# Designing a minibinder for a Caulobacterales head-tail adaptor protein

The target is a head-tail adaptor protein from Caulobacterales, or possibly one domain of it.

Target sequence: MAWKPPGRSELRERVRFEVRRKGERVGGVIKEEWVTFCPDRRVRLLPQRGGESVIADRAAGVSVWILDVPADSVVRQITAAMRVVDARDEARTWDIKSPPLDLAGDDRWRTLTLEMGGSDG

Starting binder sequence: SIEAILEANYKIAKKAVKEYKAAGGDKKKRKKVMQRLAKQMGMEDPDADDLDAAIKNAFRNVKQMDANQ

Backbone model:
Amino acid sequence: MAWKPPGRSELRERVRFEVRRKGERVGGVIKEEWVTFCPDRRVRLLPQRGGESVIADRAAGVSVWILDVPADSVVRQITAAMRVVDARDEARTWDIKSPPLDLAGDDRWRTLTLEMGGSDG
Amino acid sequence: SIEAILEANYKIAKKAVKEYKAAGGDKKKRKKVMQRLAKQMGMEDPDADDLDAAIKNAFRNVKQMDANQ
């Protein structure tokens, strides 16, 4: 089915977007940590294939998700180098796998392809 | 620039945390701080959960940024 912009009632999840910041050198090692770039936003966050119905993805420990977020001046600056964190369950984190897209072409939304479980393998 | 946004976020969060702590147990003053914070951070039509999230993230942001000084 073709992508449609979310209705207000479809923005059911709350996430934040974090960027890795280069820190101070400590003992010859550069300390890096995740810091909040975009505070909590209401988003539509859906697994690509229903999440639980794709056994092969679970066996590999990887799942793909699609996130839609209303665009604003901060959201427009989100990059694929950032990550997404579930504000309700901070153990649930996603890598951003592609540059955010403006699928409708009207600069009201950003759509992200996310991956859970692949980068720390 | 990303660094400009991080610095602006930190300044906004630091002020909000200070005001939130100064409000003590006064729920009306706390709510006003959270409402202003949510607006400054770009949230549209924040509900009660959004206000709680905004102040939680502000405390987190201040702690993270202060640790890197």

All structures and binding effects described here are computational predictions, with no experimental measurements behind them.

## Trial 1: D45Y

Binder D45 sits in the loop before helix 3 and makes no steady contact with the target. For D45Y, the predicted binding verdict is neutral. The tyrosine only grazes target R42, probably too lightly to matter, and the starting design remains the current lead.

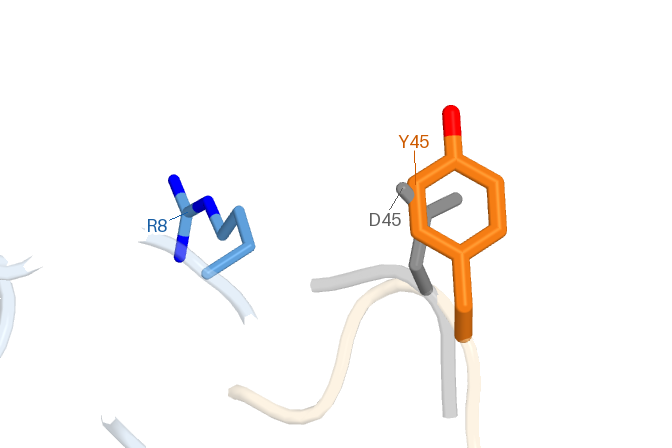
Binder substitution D45Y with target R8, showing the old side chain in gray, the new one in orange and the target in blue. These views use one predicted model apiece and draw its polar contacts as dashes; the description keeps to bonds found in a majority of the models.

## Trial 2: N57F

On binder helix 3, N57 rests against target P39 and hydrogen-bonds to target D40. With N57F, the computed outcome for binding is essentially no change, so the substitution is not kept.

The phenylalanine packs against target T36 and P39, and binder N9 gains a hydrogen bond to the T36 backbone. However, the bond to D40 disappears, as do contacts from binder A53, R60 and Q64. The gains and losses may roughly cancel.

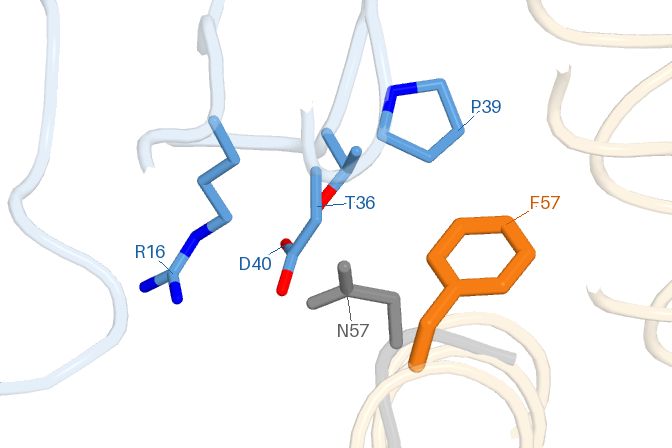
Binder substitution N57F with target R16, T36, P39 and D40.

## Trial 3: L6M

L6, on binder helix 1, nestles against a hydrophobic patch formed by target V19, V35 and F37. With L6M, the binder is predicted to hold the target less firmly, and leucine stays. No reliable bound arrangement emerges. Methionine is also hydrophobic, but its longer, more flexible chain may fit this patch less well than branched leucine.

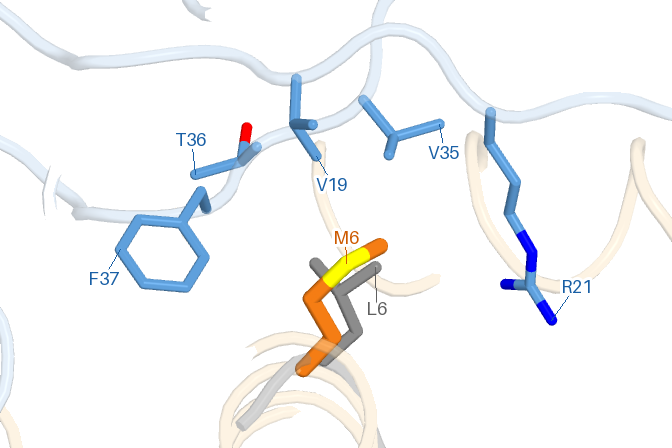
Binder substitution L6M with target V19, R21, V35, T36 and F37.

## Trial 4: A53H

Binder A53, on helix 3, lies against target D40. The A53H substitution decreases the predicted affinity and is set aside. The binder's placement becomes uncertain, so histidine's contacts are unknown. Where an alanine already reaches the target, there may be too little room for a ring.

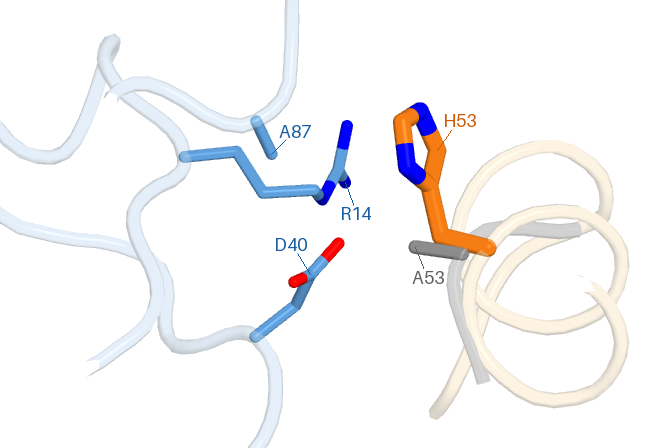
Binder substitution A53H with target R14, D40 and A87.

## Trial 5: M43E

M43, in the binder loop, leans on target D40. For M43E, the prediction is about the same affinity, and the current lead stands.

The glutamate only brushes target R42, without forming a salt bridge. Meanwhile, binder A53 shifts from target D40 to R14, and binder N57 packs against D40. The methionine's contact appears dispensable, perhaps because its neighbors readjust.

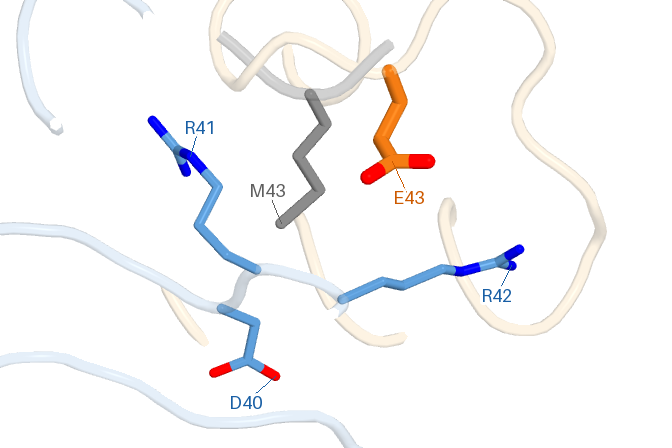
Binder substitution M43E with target D40, R41 and R42.

## Trial 6: N9L

From binder helix 1, N9 hydrogen-bonds to the backbone of target F37. The computed binding verdict on N9L is strongly unfavorable, and asparagine is retained.

The model cannot place this variant with confidence. Leucine is close to asparagine in size, but its side chain cannot hydrogen-bond. Covering a polar backbone group without giving it a partner is generally costly, which may explain the result.

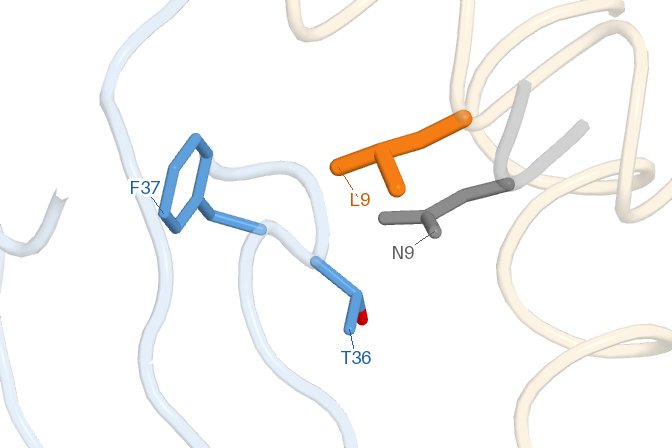
Binder substitution N9L with target T36 and F37.

## Trial 7: L6W

This trial returns to binder L6 and its contacts with target V19, V35 and F37. With L6W, the predicted outcome is a steep decline in binding, so it is not carried forward. No dependable complex is obtained. Together with L6M, this suggests that the patch selects for shape as well as hydrophobicity, and tryptophan is probably too bulky.

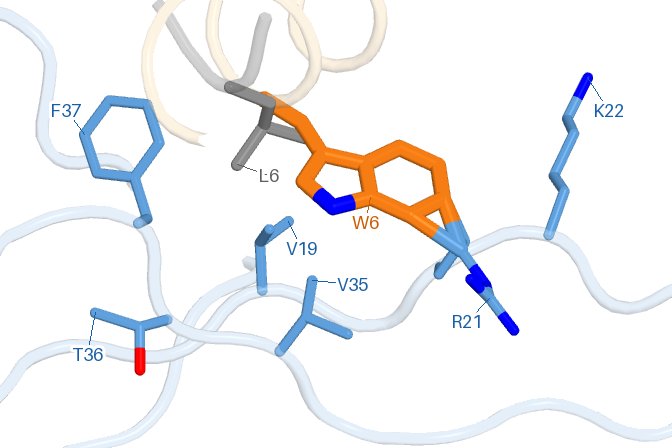
Binder substitution L6W with target V19, R21, K22, V35, T36 and F37.

## Trial 8: N57Y

Binder N57 still contacts target P39 and hydrogen-bonds to D40. With N57Y, the binder is expected to hold the target far less firmly, and the current lead is unchanged.

The bound position is unresolved. Phenylalanine is tolerated here in trial 2, so neither an aromatic ring nor the loss of asparagine is enough to explain this. Tyrosine's extra hydroxyl may lack room or a hydrogen-bonding partner.

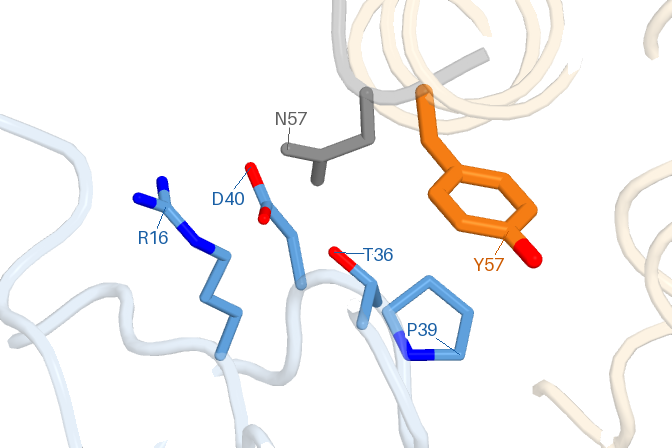
Binder substitution N57Y with target R16, T36, P39 and D40.

## Trial 9: D47G

D47, in the binder loop, forms salt bridges with target R14 and R42. The D47G substitution lowers the computed affinity and is dropped. There is no trustworthy bound model to inspect, but glycine removes the negative charge facing these arginines and may also loosen the loop.

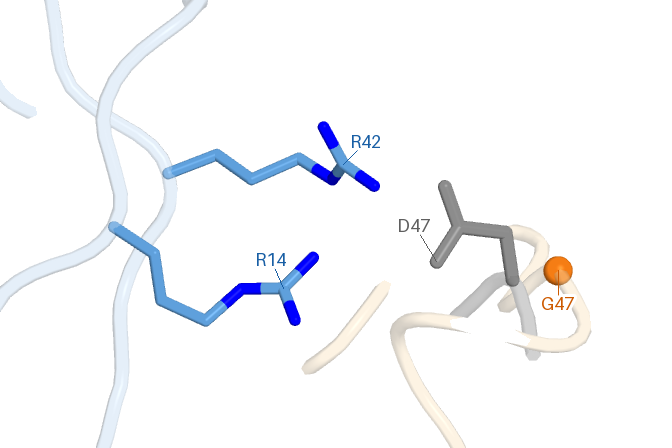
Binder substitution D47G with target R14 and R42.

## Trial 10: D49E

Near the start of binder helix 3, D49 makes only marginal contact with target R14. For D49E, the prediction is a large gain in affinity, and this variant becomes the current lead.

E49 forms salt bridges with target R14 and R88, while the backbone of binder D45 gains a hydrogen bond to target R42. Glutamate carries the same charge as aspartate on a chain one carbon longer. That extra reach probably brings the charge within range of the arginines.

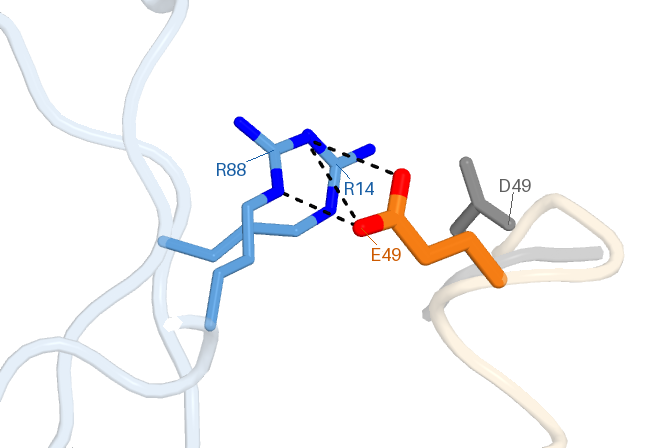
Binder substitution D49E with target R14 and R88.

## Trial 11: N61F

In the current lead, which now carries D49E, N61 on binder helix 3 has no consistent target contact. The modelled binding verdict on N61F is unfavorable, and it is not adopted.

The ring packs against target T36, and binder E3 gains a salt bridge with target R21, but the hydrogen bond from binder D45 to target R42 is lost. These contacts do not clearly explain the decline.

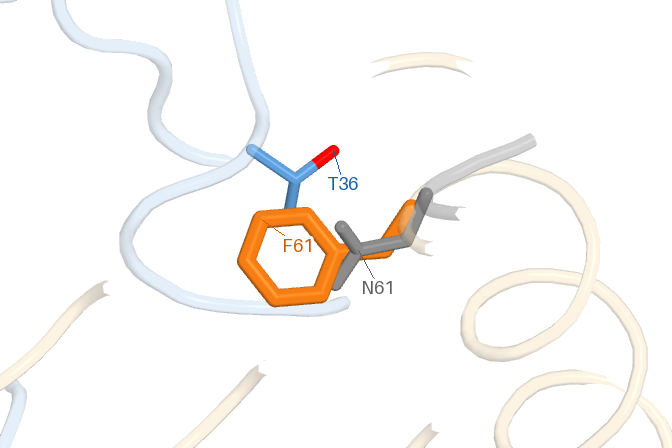
Binder substitution N61F with target T36.

## Trial 12: D47E

Binder D47 pairs with target R14 and R42 from its place in the loop. With D47E, the predicted outcome is a decline in binding, so aspartate stays.

E47 keeps the salt bridge to R42 but loses R14. The D45 backbone bond to R42 also goes, although binder N57 gains packing against target P39. Given the glycine result, this position seems to need both the charge and a short side chain. The lengthening that helps at position 49 apparently overshoots here.

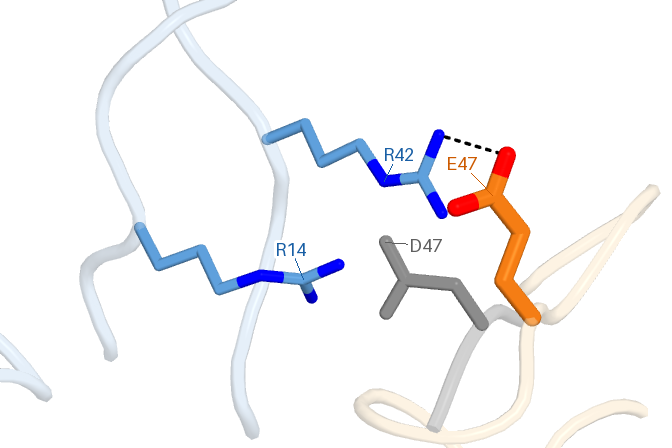
Binder substitution D47E with target R14 and R42.

## Trial 13: N57F

With D49E in place, binder N57 only skims target R16 and P39. With N57F, the binder is predicted to hold the target more firmly, making D49E+N57F the current lead.

As in trial 2, the ring packs against target T36 and P39, and binder N9 gains a hydrogen bond to the T36 backbone. The D45 bond to target R42 and the packing of binder R60 against target R16 are lost. This time the asparagine has no bond to target D40 to give up, which may be why a previously neutral substitution now helps.

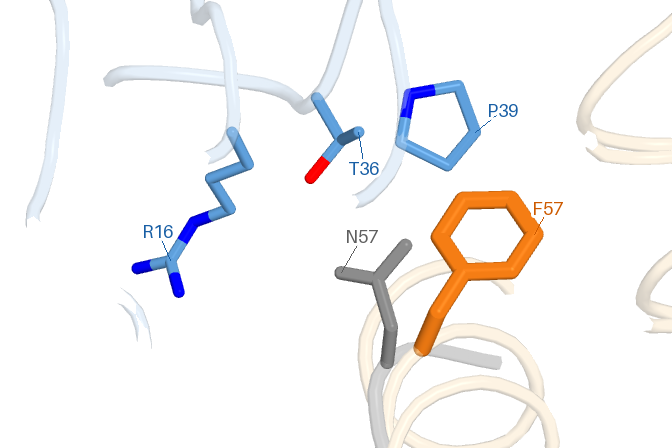
Binder substitution N57F with target R16, T36 and P39.

## Trial 14: N9Y

Binder N9 now hydrogen-bonds to the backbone of both target T36 and F37. The N9Y substitution sharply reduces the predicted affinity and is discarded.

No convincing bound arrangement is found. Tyrosine can hydrogen-bond, but its hydroxyl sits much farther out than asparagine's amide. Along with N9L, this points to a need for a compact polar group at the right distance from the target backbone.

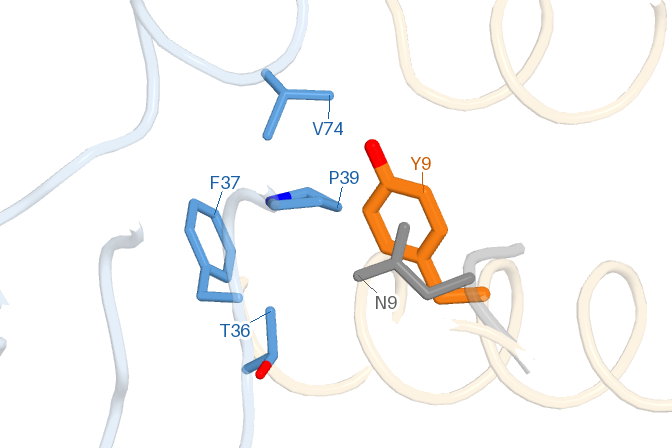
Binder substitution N9Y with target T36, F37, P39 and V74.

## Trial 15: N68S

Near the binder's C-terminus, N68 on helix 3 rests against target R21. For N68S, the prediction is a loss of affinity, and the current lead keeps its asparagine. Serine scarcely reaches R21, so the shorter side chain likely gives up a useful contact at the edge of the interface.

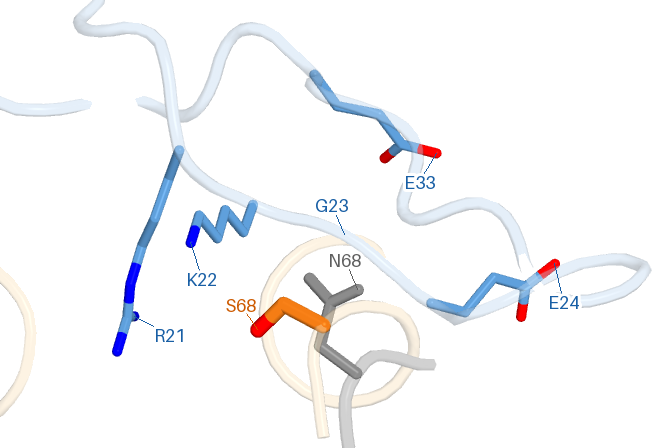
Binder substitution N68S with target R21, K22, G23, E24 and E33.

## Trial 16: F57W

Binder F57 lies against target T36 and P39. The computed binding verdict on F57W is strongly unfavorable, so phenylalanine remains. The tryptophan variant has no reliable placement on the target. As with tyrosine, the likely problem is a side chain that is larger than phenylalanine and brings a polar group into a snug site.

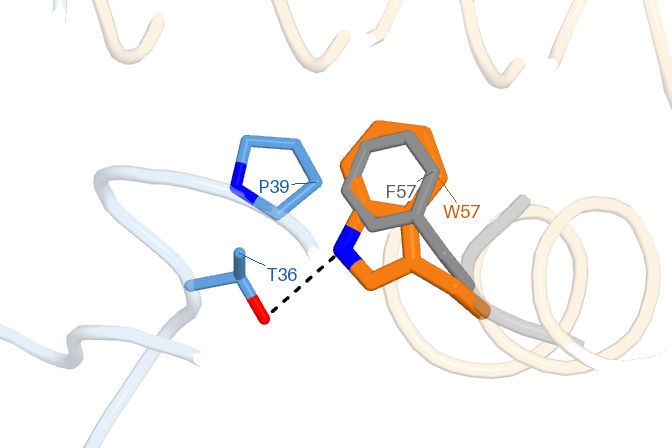
Binder substitution F57W with target T36 and P39.

## Trial 17: N61F

In the current lead, D49E+N57F, binder N61 lightly touches target T36. With N61F, the predicted outcome is an improvement in binding, and the substitution is carried forward.

F61 packs against target V35 and T36. Binder I2, M41 and M43 gain contacts with target V19, C38 and P39, respectively. Binder I2, I5 and L6 lose theirs with target M82, V74 and F37, respectively.

The only sequence difference from trial 11 is F57, one helical turn away. The neighboring rings may form a continuous hydrophobic surface that seats helix 3 better, so a substitution's value can depend on what is already present.

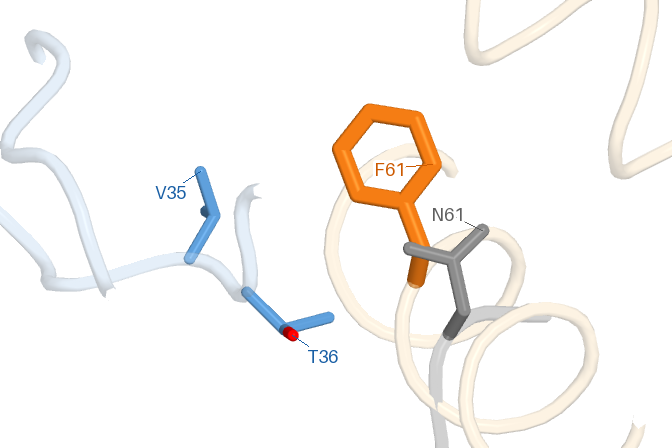
Binder substitution N61F with target V35 and T36.

## The final design

The best design overall is D49E+N57F+N61F. It is predicted to bind far better than the starting design, and its interface is modelled with confidence.

Final binder sequence: SIEAILEANYKIAKKAVKEYKAAGGDKKKRKKVMQRLAKQMGMEDPDAEDLDAAIKFAFRFVKQMDANQ

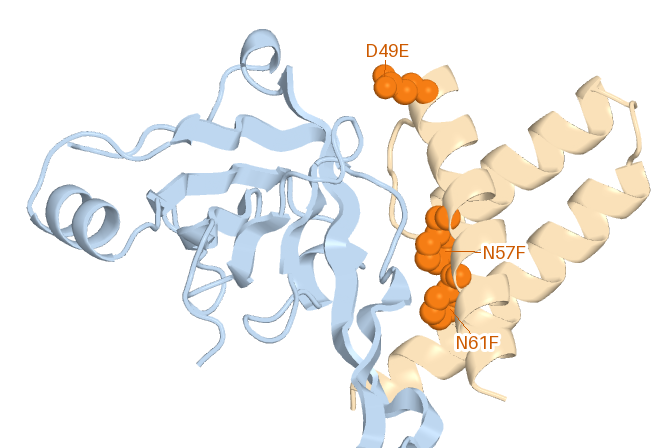
The whole final complex, with the target in pale blue, the binder in pale orange and the side chains that differ from the start as orange spheres.

## What this target wants from a binder

The predictions favor acidic side chains of the right length facing the target's arginine cluster. In the final design, binder E49 pairs with target R14, R42 and R88, D47 with R42, and D50 with R14. Position 49 prefers glutamate, whereas position 47 prefers aspartate to either glutamate or glycine.

Along target V35 to P39, the predictions favor closely fitted hydrophobic packing. Phenylalanine suits binder position 57 once E49 is present, and position 61 once F57 is also present. Leucine suits position 6, where it finally contacts target V19, R21 and V35. Asparagine is favored at position 9, bonding to the target F37 backbone, and does better than serine at position 68.

The models argue against methionine or tryptophan at binder position 6, leucine or tyrosine at 9, histidine in place of the small alanine at 53, and tyrosine or tryptophan at 57. The loop substitutions D45Y and M43E make little predicted difference in the starting design.